Changing an antibody against a DUF4160 domain-containing protein

The target is a DUF4160 domain-containing protein from Castellaniella: MATILRFEGWRVVIYPNDHRPPHVHVIGHDAEAVFWLNCPHGPPEPARIAGLAHHTLSRIRKRLEAHAHLLCLHWSMTHDDL

The starting antibody Fv, numbered sequentially along each chain: VH: DVQLQESGPSLVKPSQTLSLTCSVTGDSVTRGYWSWIRKFPGNRLEYMGYVNQGGSTNYNPSLKSRISITRDTSKNQYYLDLNSVTTEDTATYYCANLSYYYWGQGTLVTVSA VL: DIVLTQSPATLSVTPGNSVSLSCRASQSVGYNLHWYQQKSHESPRLLIKYAFLRKSGIPSRFSGSGSGTDFTLSINSVETEDFGMYFCQQDWSVPYTFGGGTKLEIK

Backbone model:
């Protein structure tokens, strides 16, 4: 498990046992979401959301999009399969 | 597992439309980014464009007025249409998924009177 | 468009020797630089993704390095099966672009 980014109480994590398509887990104190990365460019899009307000989701999306290349690189470093 | 195969004419006359089909097995054209690339005589490669999972397209600006990339999800195929071809469009055309680095075998298309 | 300049255009080598191929980008592409091999009458074959990550099944004599604008593909102890064309490709921004290629040939 690798935490790639931290922002506003959220951790962006890639799990080594997860399967394609490329995605990240966004983990907060009381919430978790999964975003497809849509490598190499994004934009990231939500795959699974539980209990997140629209404005919070929007901020998460923007932060993930700003780092799309980095997140896609880390997915490739963690997973060498198709 | 994933295979891409180009098909279409090998000879096209100037001013006509070049139309190619990519048949995909082992994955769905509704997932990821599906591209066309061509290789000119002299080994220069040019990225032509893609159609993505939502059906949106992105085209190389050098081709924007002439190129169309479409798909048929029921046949699991995607297509290249290149209008108003000239002899400068003679090339080997590849379909590819560059998110997972899959390439078709390529098909040589000659544009000649 | 991001221009990728590969050098040298042709590299003649005796099998067993080592070589380095250069790819330079007109602006930074971060690590979004990939290396392909293409032999006559074949489709491109991915060797290295993201500048330094060797694709599974590619011999360890191939390695990649660099970031930003300057990238190198290294082949230690060239084998006869390695002769052919080598291309770099960026997917940092659209349109994606390819380098002009380096032809690796027997000396």
């Amino acid at each position: 498990m690798a935490t790639i980014l931290r922002f506003e109480g959220w951790r962006v994590v890639i799990y080594p046992n997860d399967h394609r398509p490329p995605h990240v887990h966004v983990i907060g104190h009381d919430a978790e979401a999964v975003f497809w990365l849509n490598c190499p460019h994004g934009p990231p899009e939500p795959a699974r959301i539980a209990g997140l307000a629209h404005h919070t989701l929007s901020r998460i999306r923007k932060r993930l999009e700003a780092h799309a290349h980095l997140l896609c690189l880390h997915w490739s470093m963690t997973h060498d399969d198709l | 597992d994933v295979q891409l195969q180009e098909s279409g004419p090998s000879l096209v006359k100037p001013s006509q439309t070049l139309s190619l089909t990519c048949s995909v097995t082992g994955d769905s054209v509704t997932r990821g980014y599906w591209s066309w690339i061509r290789k000119f005589p002299g080994n220069r490669l040019e990225y032509m464009g893609y159609v993505n999972q939502g059906g949106s397209t992105n085209y190389n600006p050098s081709l924007k007025s002439r190129i169309s990339i479409t798909r048929d999800t029921s046949k699991n195929q995607y297509y290249l249409d290149l209008n108003s071809v000239t002899t400068e469009d003679t090339a080997t055309y590849y379909c590819a998924n560059l998110s997972y680095y899959y390439w078709g075998q390529g098909t040589l298309v000659t544009v000649s009177a | 468009d991001i221009v990728l300049t590969q050098s040298p255009a042709t590299l003649s080598v005796t099998p067993g020797n080592s070589v380095s191929l250069s790819c330079r980008a007109s602006q930074s592409v971060g690590y979004n630089l990939h290396w392909y091999q293409q032999k006559s009458h074949e489709s491109p074959r991915l060797l290295i993704k993201y500048a330094f990550l060797r694709k599974s099944g590619i011999p360890s004599r191939f390695s990649g390095s660099g970031s930003g604008t300057d990238f190198t593909l290294s082949i230690n102890s060239v084998e006869t099966e390695d002769f052919g064309m080598y291309f770099c490709q960026q997917d940092w921004s659209v349109p994606y672009t390819f380098g002009g290629g380096t032809k690796l040939e027997i000396k």

All structures and effects here come from computation and scoring of the interface, with nothing measured by experiment.

The first candidate changes H: asparagine 52 to phenylalanine, and the modelled interaction gets stronger. (H: and L: mark the antibody's heavy and light chains; unprefixed residues belong to the target.) In CDR-H2, the asparagine had no stable contact, whereas the ring rests against Asn38 and Pro43 in a target loop, probably covering surface the shorter side chain left open. H:Arg31 also gains contact with Trp36 and a salt bridge to Glu45, and H:Tyr33 meets Pro40. This candidate becomes the parent, the design on which further changes are made.

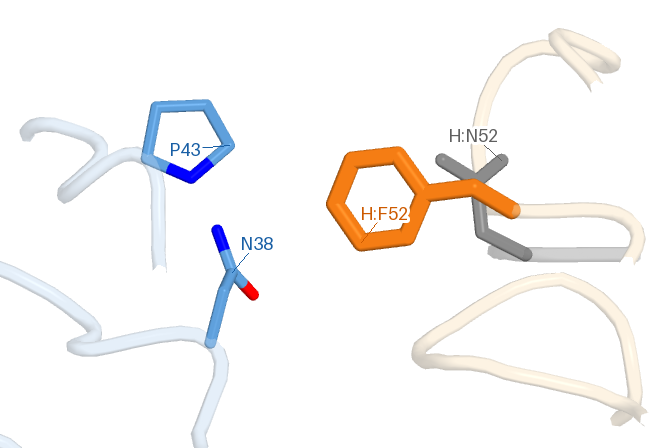
H: asparagine 52 to phenylalanine beside Asn38 and Pro43, with the old side chain in gray, the new one in orange and target residues in blue. The close-ups each come from a single predicted structure, whose polar contacts are dashed; the description keeps to bonds found in a majority of the models.

Next comes H: glutamine 53 to tyrosine, which leaves computed binding about level. The glutamine hydrogen-bonds to Glu45 on a target strand. Tyrosine keeps that bond and also leans against Glu45, while H:Tyr101 picks up Leu82. The added contact brings no clear benefit, and the parent stays.

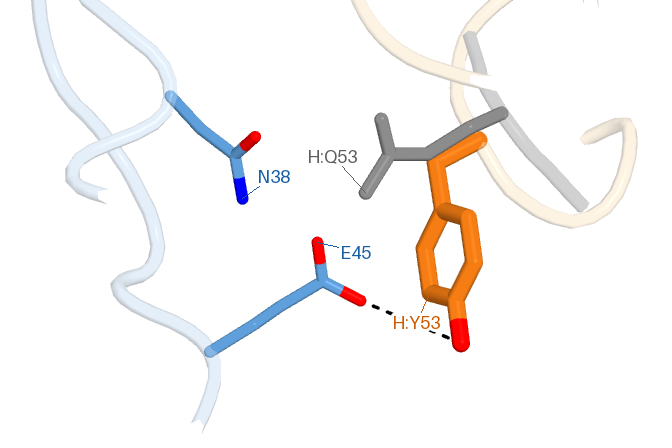
H: glutamine 53 to tyrosine, with the target's Asn38 and Glu45.

Pairing H: tyrosine 33 to histidine with H: glutamine 53 to asparagine is predicted to improve binding. In CDR-H1, the tyrosine lay against Pro40 and His41 and hydrogen-bonded to the Gly42 backbone. The smaller histidine sits against Asn38 and His41 and bonds to the Cys39 backbone instead, while H:Asn53 preserves the bond to Glu45. Shorter polar side chains may fit this stretch more snugly, though the gain cannot be assigned to either one. Both carry forward in the new parent.

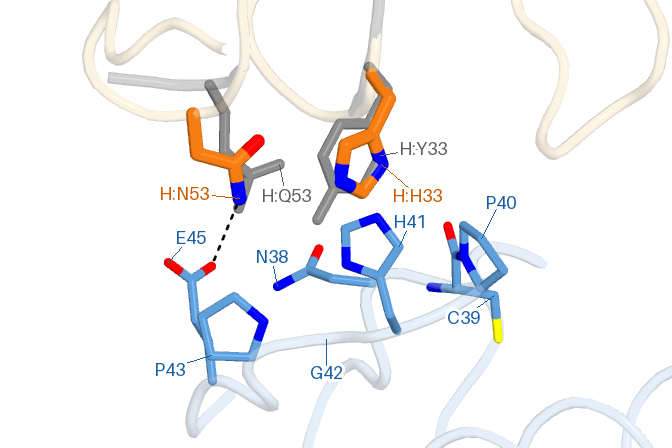
H: tyrosine 33 to histidine and H: glutamine 53 to asparagine, with the target's Asn38 through Pro43 and Glu45.

With H: phenylalanine 52 to asparagine and H: glycine 54 to serine, computed binding goes down. Neither new residue holds a lasting contact, and the ring's contacts with Asn38 and Pro43 disappear. H:Arg31 loses Trp36 and its salt bridge to Glu45, and L:Phe52 loses Leu73. This largely mirrors the first candidate, pointing to the missing ring, although the serine may contribute. The parent is kept.

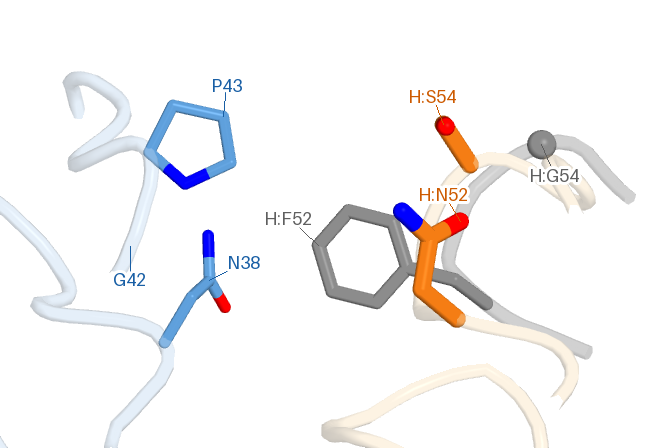
H: phenylalanine 52 to asparagine and H: glycine 54 to serine, near the target's Asn38, Gly42 and Pro43.

The candidate carrying H: arginine 31 to glutamine and L: tryptophan 92 to threonine is inferior by the score. Glutamine still meets Trp36 but lacks the charge for a salt bridge with Glu45. In CDR-L3, threonine keeps the backbone hydrogen bond to His69 while giving up the tryptophan's close fit against it. Elsewhere, L:Lys49 trades a bond to the Asp80 backbone for a salt bridge with Asp81, and L:Phe52 leaves Met77. Either change could explain the decline, and neither is retained.

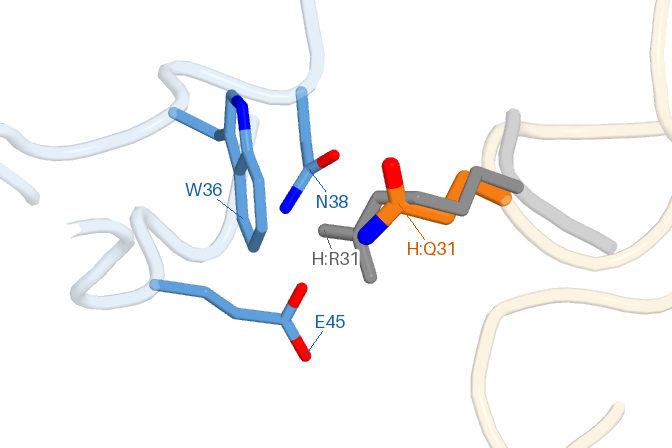
H: arginine 31 to glutamine, with the target's Trp36, Asn38 and Glu45.

Changing L: tyrosine 50 to arginine and L: phenylalanine 52 to tryptophan makes the modelled interaction much weaker. Both lie in CDR-L2, facing a target helix. Arginine reaches Cys72, Leu73 and Ser76 as the tyrosine did, even adding a hydrogen bond to Ser76, but a flexible, charged side chain may be a poor match for this largely nonpolar patch. The tryptophan abandons Leu73 and Met77 and only grazes Leu82, while L:Asn32 no longer rests against His69. The parent stands.

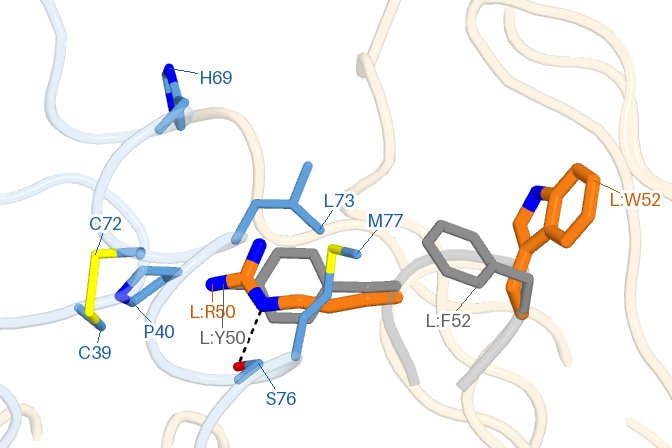
L: tyrosine 50 to arginine and L: phenylalanine 52 to tryptophan, with the target's Cys39, Pro40, His69, Cys72, Leu73, Ser76 and Met77.

Together, H: tyrosine 50 to serine and L: tyrosine 50 to methionine are predicted to impair binding severely. In the parent, the heavy-chain tyrosine lies against His41 and the light-chain one covers Cys72, Leu73 and Ser76. Without these rings the antibody cannot be placed reliably on the target, so there are no new contacts to interpret. The pair is dropped.

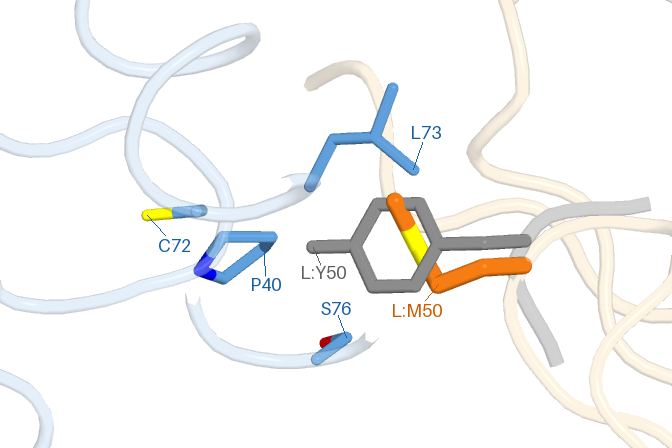
L: tyrosine 50 to methionine, with the target's Pro40, Cys72, Leu73 and Ser76.

On its own, L: tyrosine 50 to isoleucine sends computed binding sharply down. Isoleucine touches Leu73, Ser76 and Met77 but misses Cys72. Its neighbors suffer too, as L:Asn32 loses its fit against His69, L:Phe52 loses Leu73 and L:Leu53 loses Ser76. Being hydrophobic is apparently not enough here: the broad, flat tyrosine seems to seat the surrounding residues on the helix. It stays in the parent.

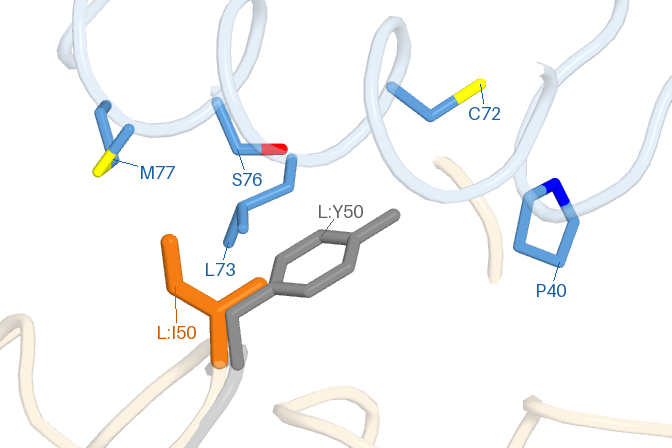
L: tyrosine 50 to isoleucine, with the target's Pro40, Cys72, Leu73, Ser76 and Met77.

A candidate combining L: asparagine 32 to glutamate with L: valine 94 to glutamate is far inferior by the score. In CDR-L1, L:Glu32 touches and hydrogen-bonds to His69 just as the asparagine did. In CDR-L3, L:Glu94 gains a close contact and a hydrogen bond with His41, which the valine only brushed. These contacts do not explain the result, though stripping water from the new charges could be costly. Neither change is kept.

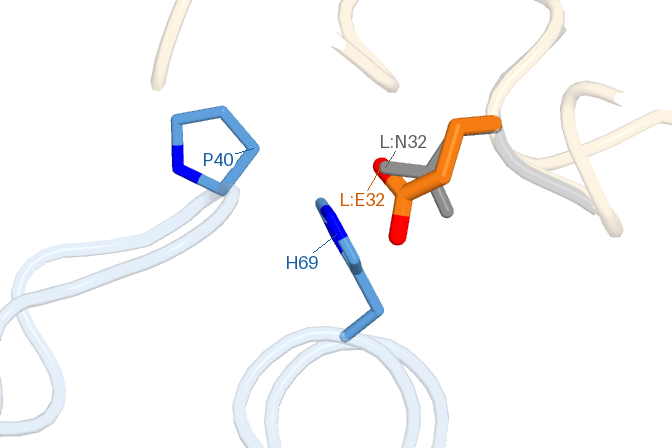
L: asparagine 32 to glutamate, with the target's Pro40 and His69.

The modelled interaction also gets much weaker with H: tyrosine 100 to tryptophan and L: phenylalanine 52 to tyrosine. In CDR-H3, tryptophan retains the tyrosine's contacts with Arg20 and Pro22. The visible losses are on the light chain, where L:Tyr52 leaves Leu73 and scarcely reaches Met77, and L:Asn32 loses its fit against His69. The added hydroxyl may be unwelcome beside nonpolar Leu73 and Met77, but the tryptophan could share the blame. The parent is unchanged.

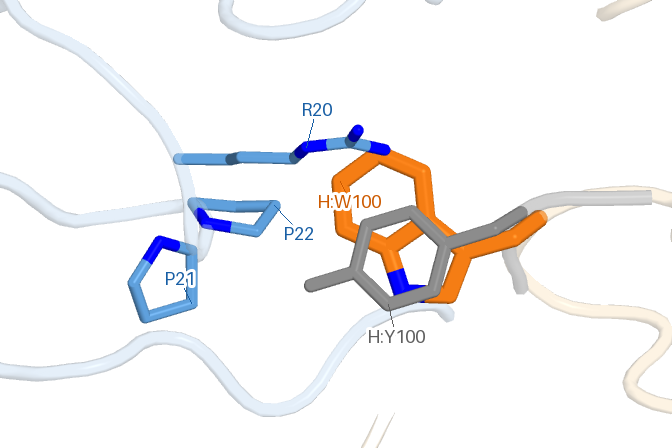
H: tyrosine 100 to tryptophan, with the target's Arg20, Pro21 and Pro22.

For H: tyrosine 102 to histidine plus L: leucine 53 to phenylalanine, computed binding drops steeply. The histidine fails to maintain the tyrosine's hydrogen bond to Arg20, perhaps for lack of reach. The leucine nestled against Ser76 and Met77, whereas the bulkier ring just skims Met77, and neighboring L:Phe52 loses both Leu73 and Met77. New contacts from L:Lys49 to Ser76 and L:Val94 to His41 do not compensate, and the candidate is set aside.

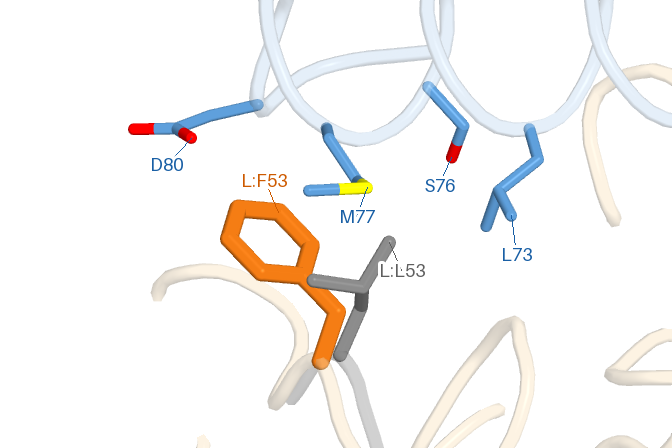
L: leucine 53 to phenylalanine, with the target's Leu73, Ser76, Met77 and Asp80.

Combining H: serine 99 to valine with L: tyrosine 50 to arginine is predicted to impair binding greatly. Valine touches Cys39 but has no hydroxyl to replace the serine's hydrogen bond to its backbone. Arginine again reaches Cys72, Leu73 and Ser76, yet H:Phe52 slips from Pro43, L:Asn32 from His69 and L:Phe52 from Leu73. Touching the same residues as the tyrosine seems insufficient, although the valine's share is unknown. The parent remains.

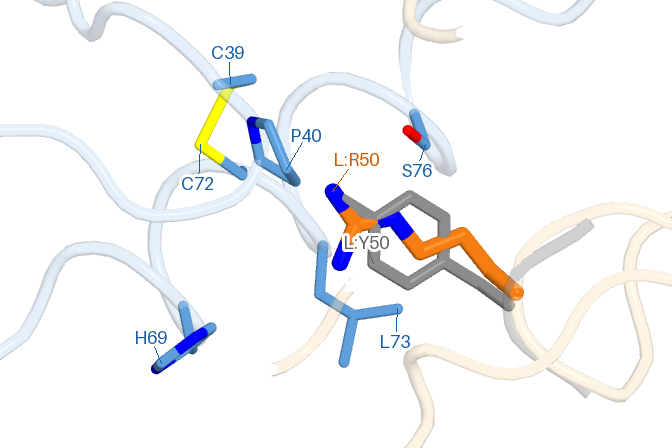
L: tyrosine 50 to arginine, with the target's Cys39, Pro40, His69, Cys72, Leu73 and Ser76.

With L: tyrosine 50 to threonine and L: leucine 53 to tyrosine, the candidate is greatly inferior by the score. The original residues together covered Cys72, Leu73, Ser76 and Met77. Their replacements yield no trustworthy model of the complex, so all that can be inferred is that a ring at L:53 does not make up for losing the one at L:50. Both changes are discarded.

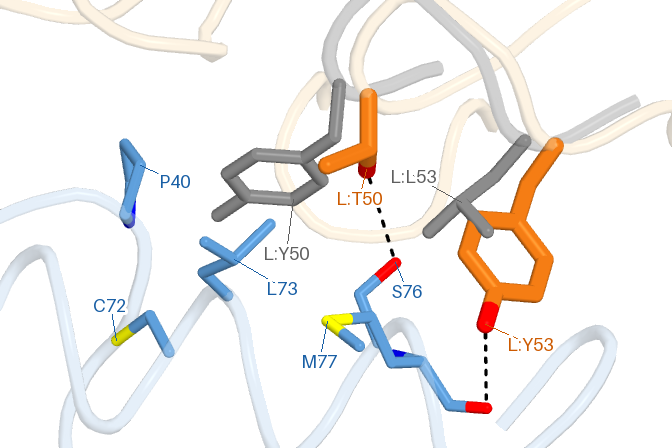
L: tyrosine 50 to threonine and L: leucine 53 to tyrosine, with the target's Pro40, Cys72, Leu73, Ser76 and Met77.

Changing L: valine 94 to leucine and L: tyrosine 96 to glutamate makes the modelled interaction stronger. Both CDR-L3 positions face His41. The longer leucine settles against it where the valine made only glancing contact, and glutamate preserves the tyrosine's contact and hydrogen bond. H:His33 also gains a bond to the Gly42 backbone. A nonpolar neighbor and a carboxylate partner plausibly suit a histidine, but their separate effects are unknown. This becomes the parent.

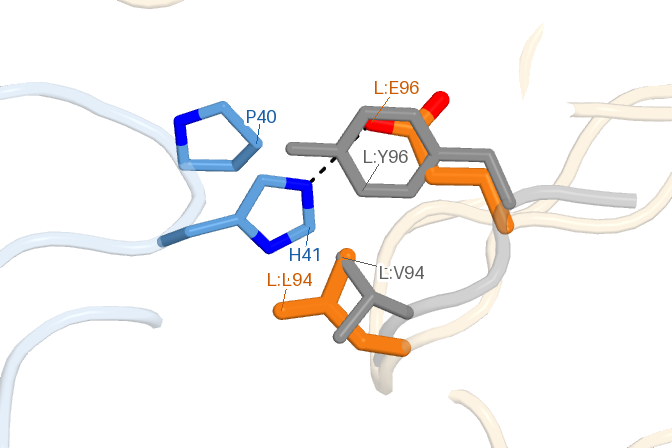
L: valine 94 to leucine and L: tyrosine 96 to glutamate, with the target's Pro40 and His41.

With H: tyrosine 100 to histidine and L: phenylalanine 52 to tyrosine, computed binding goes down. The histidine stays against Arg20 and hydrogen-bonds to it, but gives up the larger ring's contacts with Pro22 and Leu82, while H:Tyr102 loses its own bond to Arg20. L:Tyr52 once more misses Leu73 and hardly reaches Met77. Lost nonpolar contact at either site could be responsible, and the parent is retained.

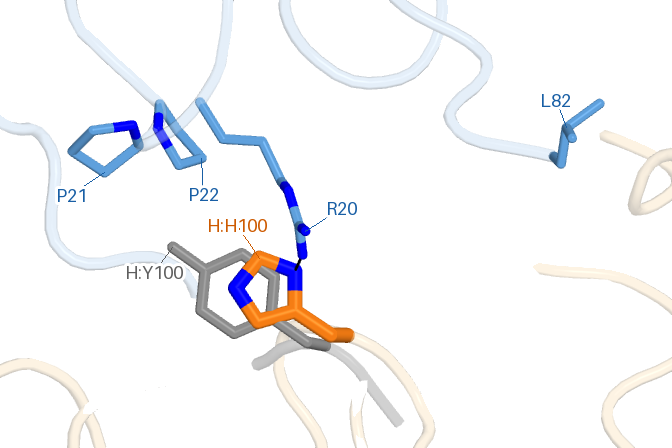
H: tyrosine 100 to histidine, with the target's Arg20, Pro21, Pro22 and Leu82.

That parent is the best design overall, with H:His33, H:Phe52, H:Asn53, L:Leu94 and L:Glu96 as its differences from the start. It is far superior to the starting antibody by the score, and its interface is predicted with confidence.

Its sequence is: VH: DVQLQESGPSLVKPSQTLSLTCSVTGDSVTRGHWSWIRKFPGNRLEYMGYVFNGGSTNYNPSLKSRISITRDTSKNQYYLDLNSVTTEDTATYYCANLSYYYWGQGTLVTVSA VL: DIVLTQSPATLSVTPGNSVSLSCRASQSVGYNLHWYQQKSHESPRLLIKYAFLRKSGIPSRFSGSGSGTDFTLSINSVETEDFGMYFCQQDWSLPETFGGGTKLEIK

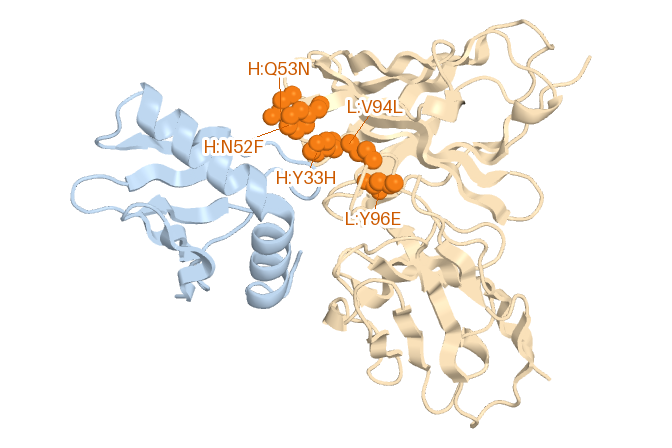
The whole final complex, with the target in pale blue, the antibody in pale orange and the side chains that differ from the start as orange spheres.

Along the target's helix, the predictions favor tyrosine at L:50 over Cys72, Leu73 and Ser76, flanked by nonpolar L:Phe52 and L:Leu53, with L:Asn32 and L:Trp92 against His69. On the loop from Asn38 to Pro43, they favor an aromatic ring at H:52, backbone hydrogen bonds from H:His33 and H:Ser99, and the pairing of L:Leu94 and L:Glu96 at His41. Glu45 is served by a positive charge at H:31 and a hydrogen-bonding side chain at H:53, and the Arg20 loop by tyrosines at H:100 and H:102.

The predictions argue most clearly against replacing L:Tyr50 or returning H:Phe52 to asparagine. They also discourage larger side chains at L:52 and L:53, and glutamates at both L:32 and L:94. Apart from L:Tyr50 and H:Phe52, these preferences rest mostly on paired changes and modelled contacts, so they are less certain position by position.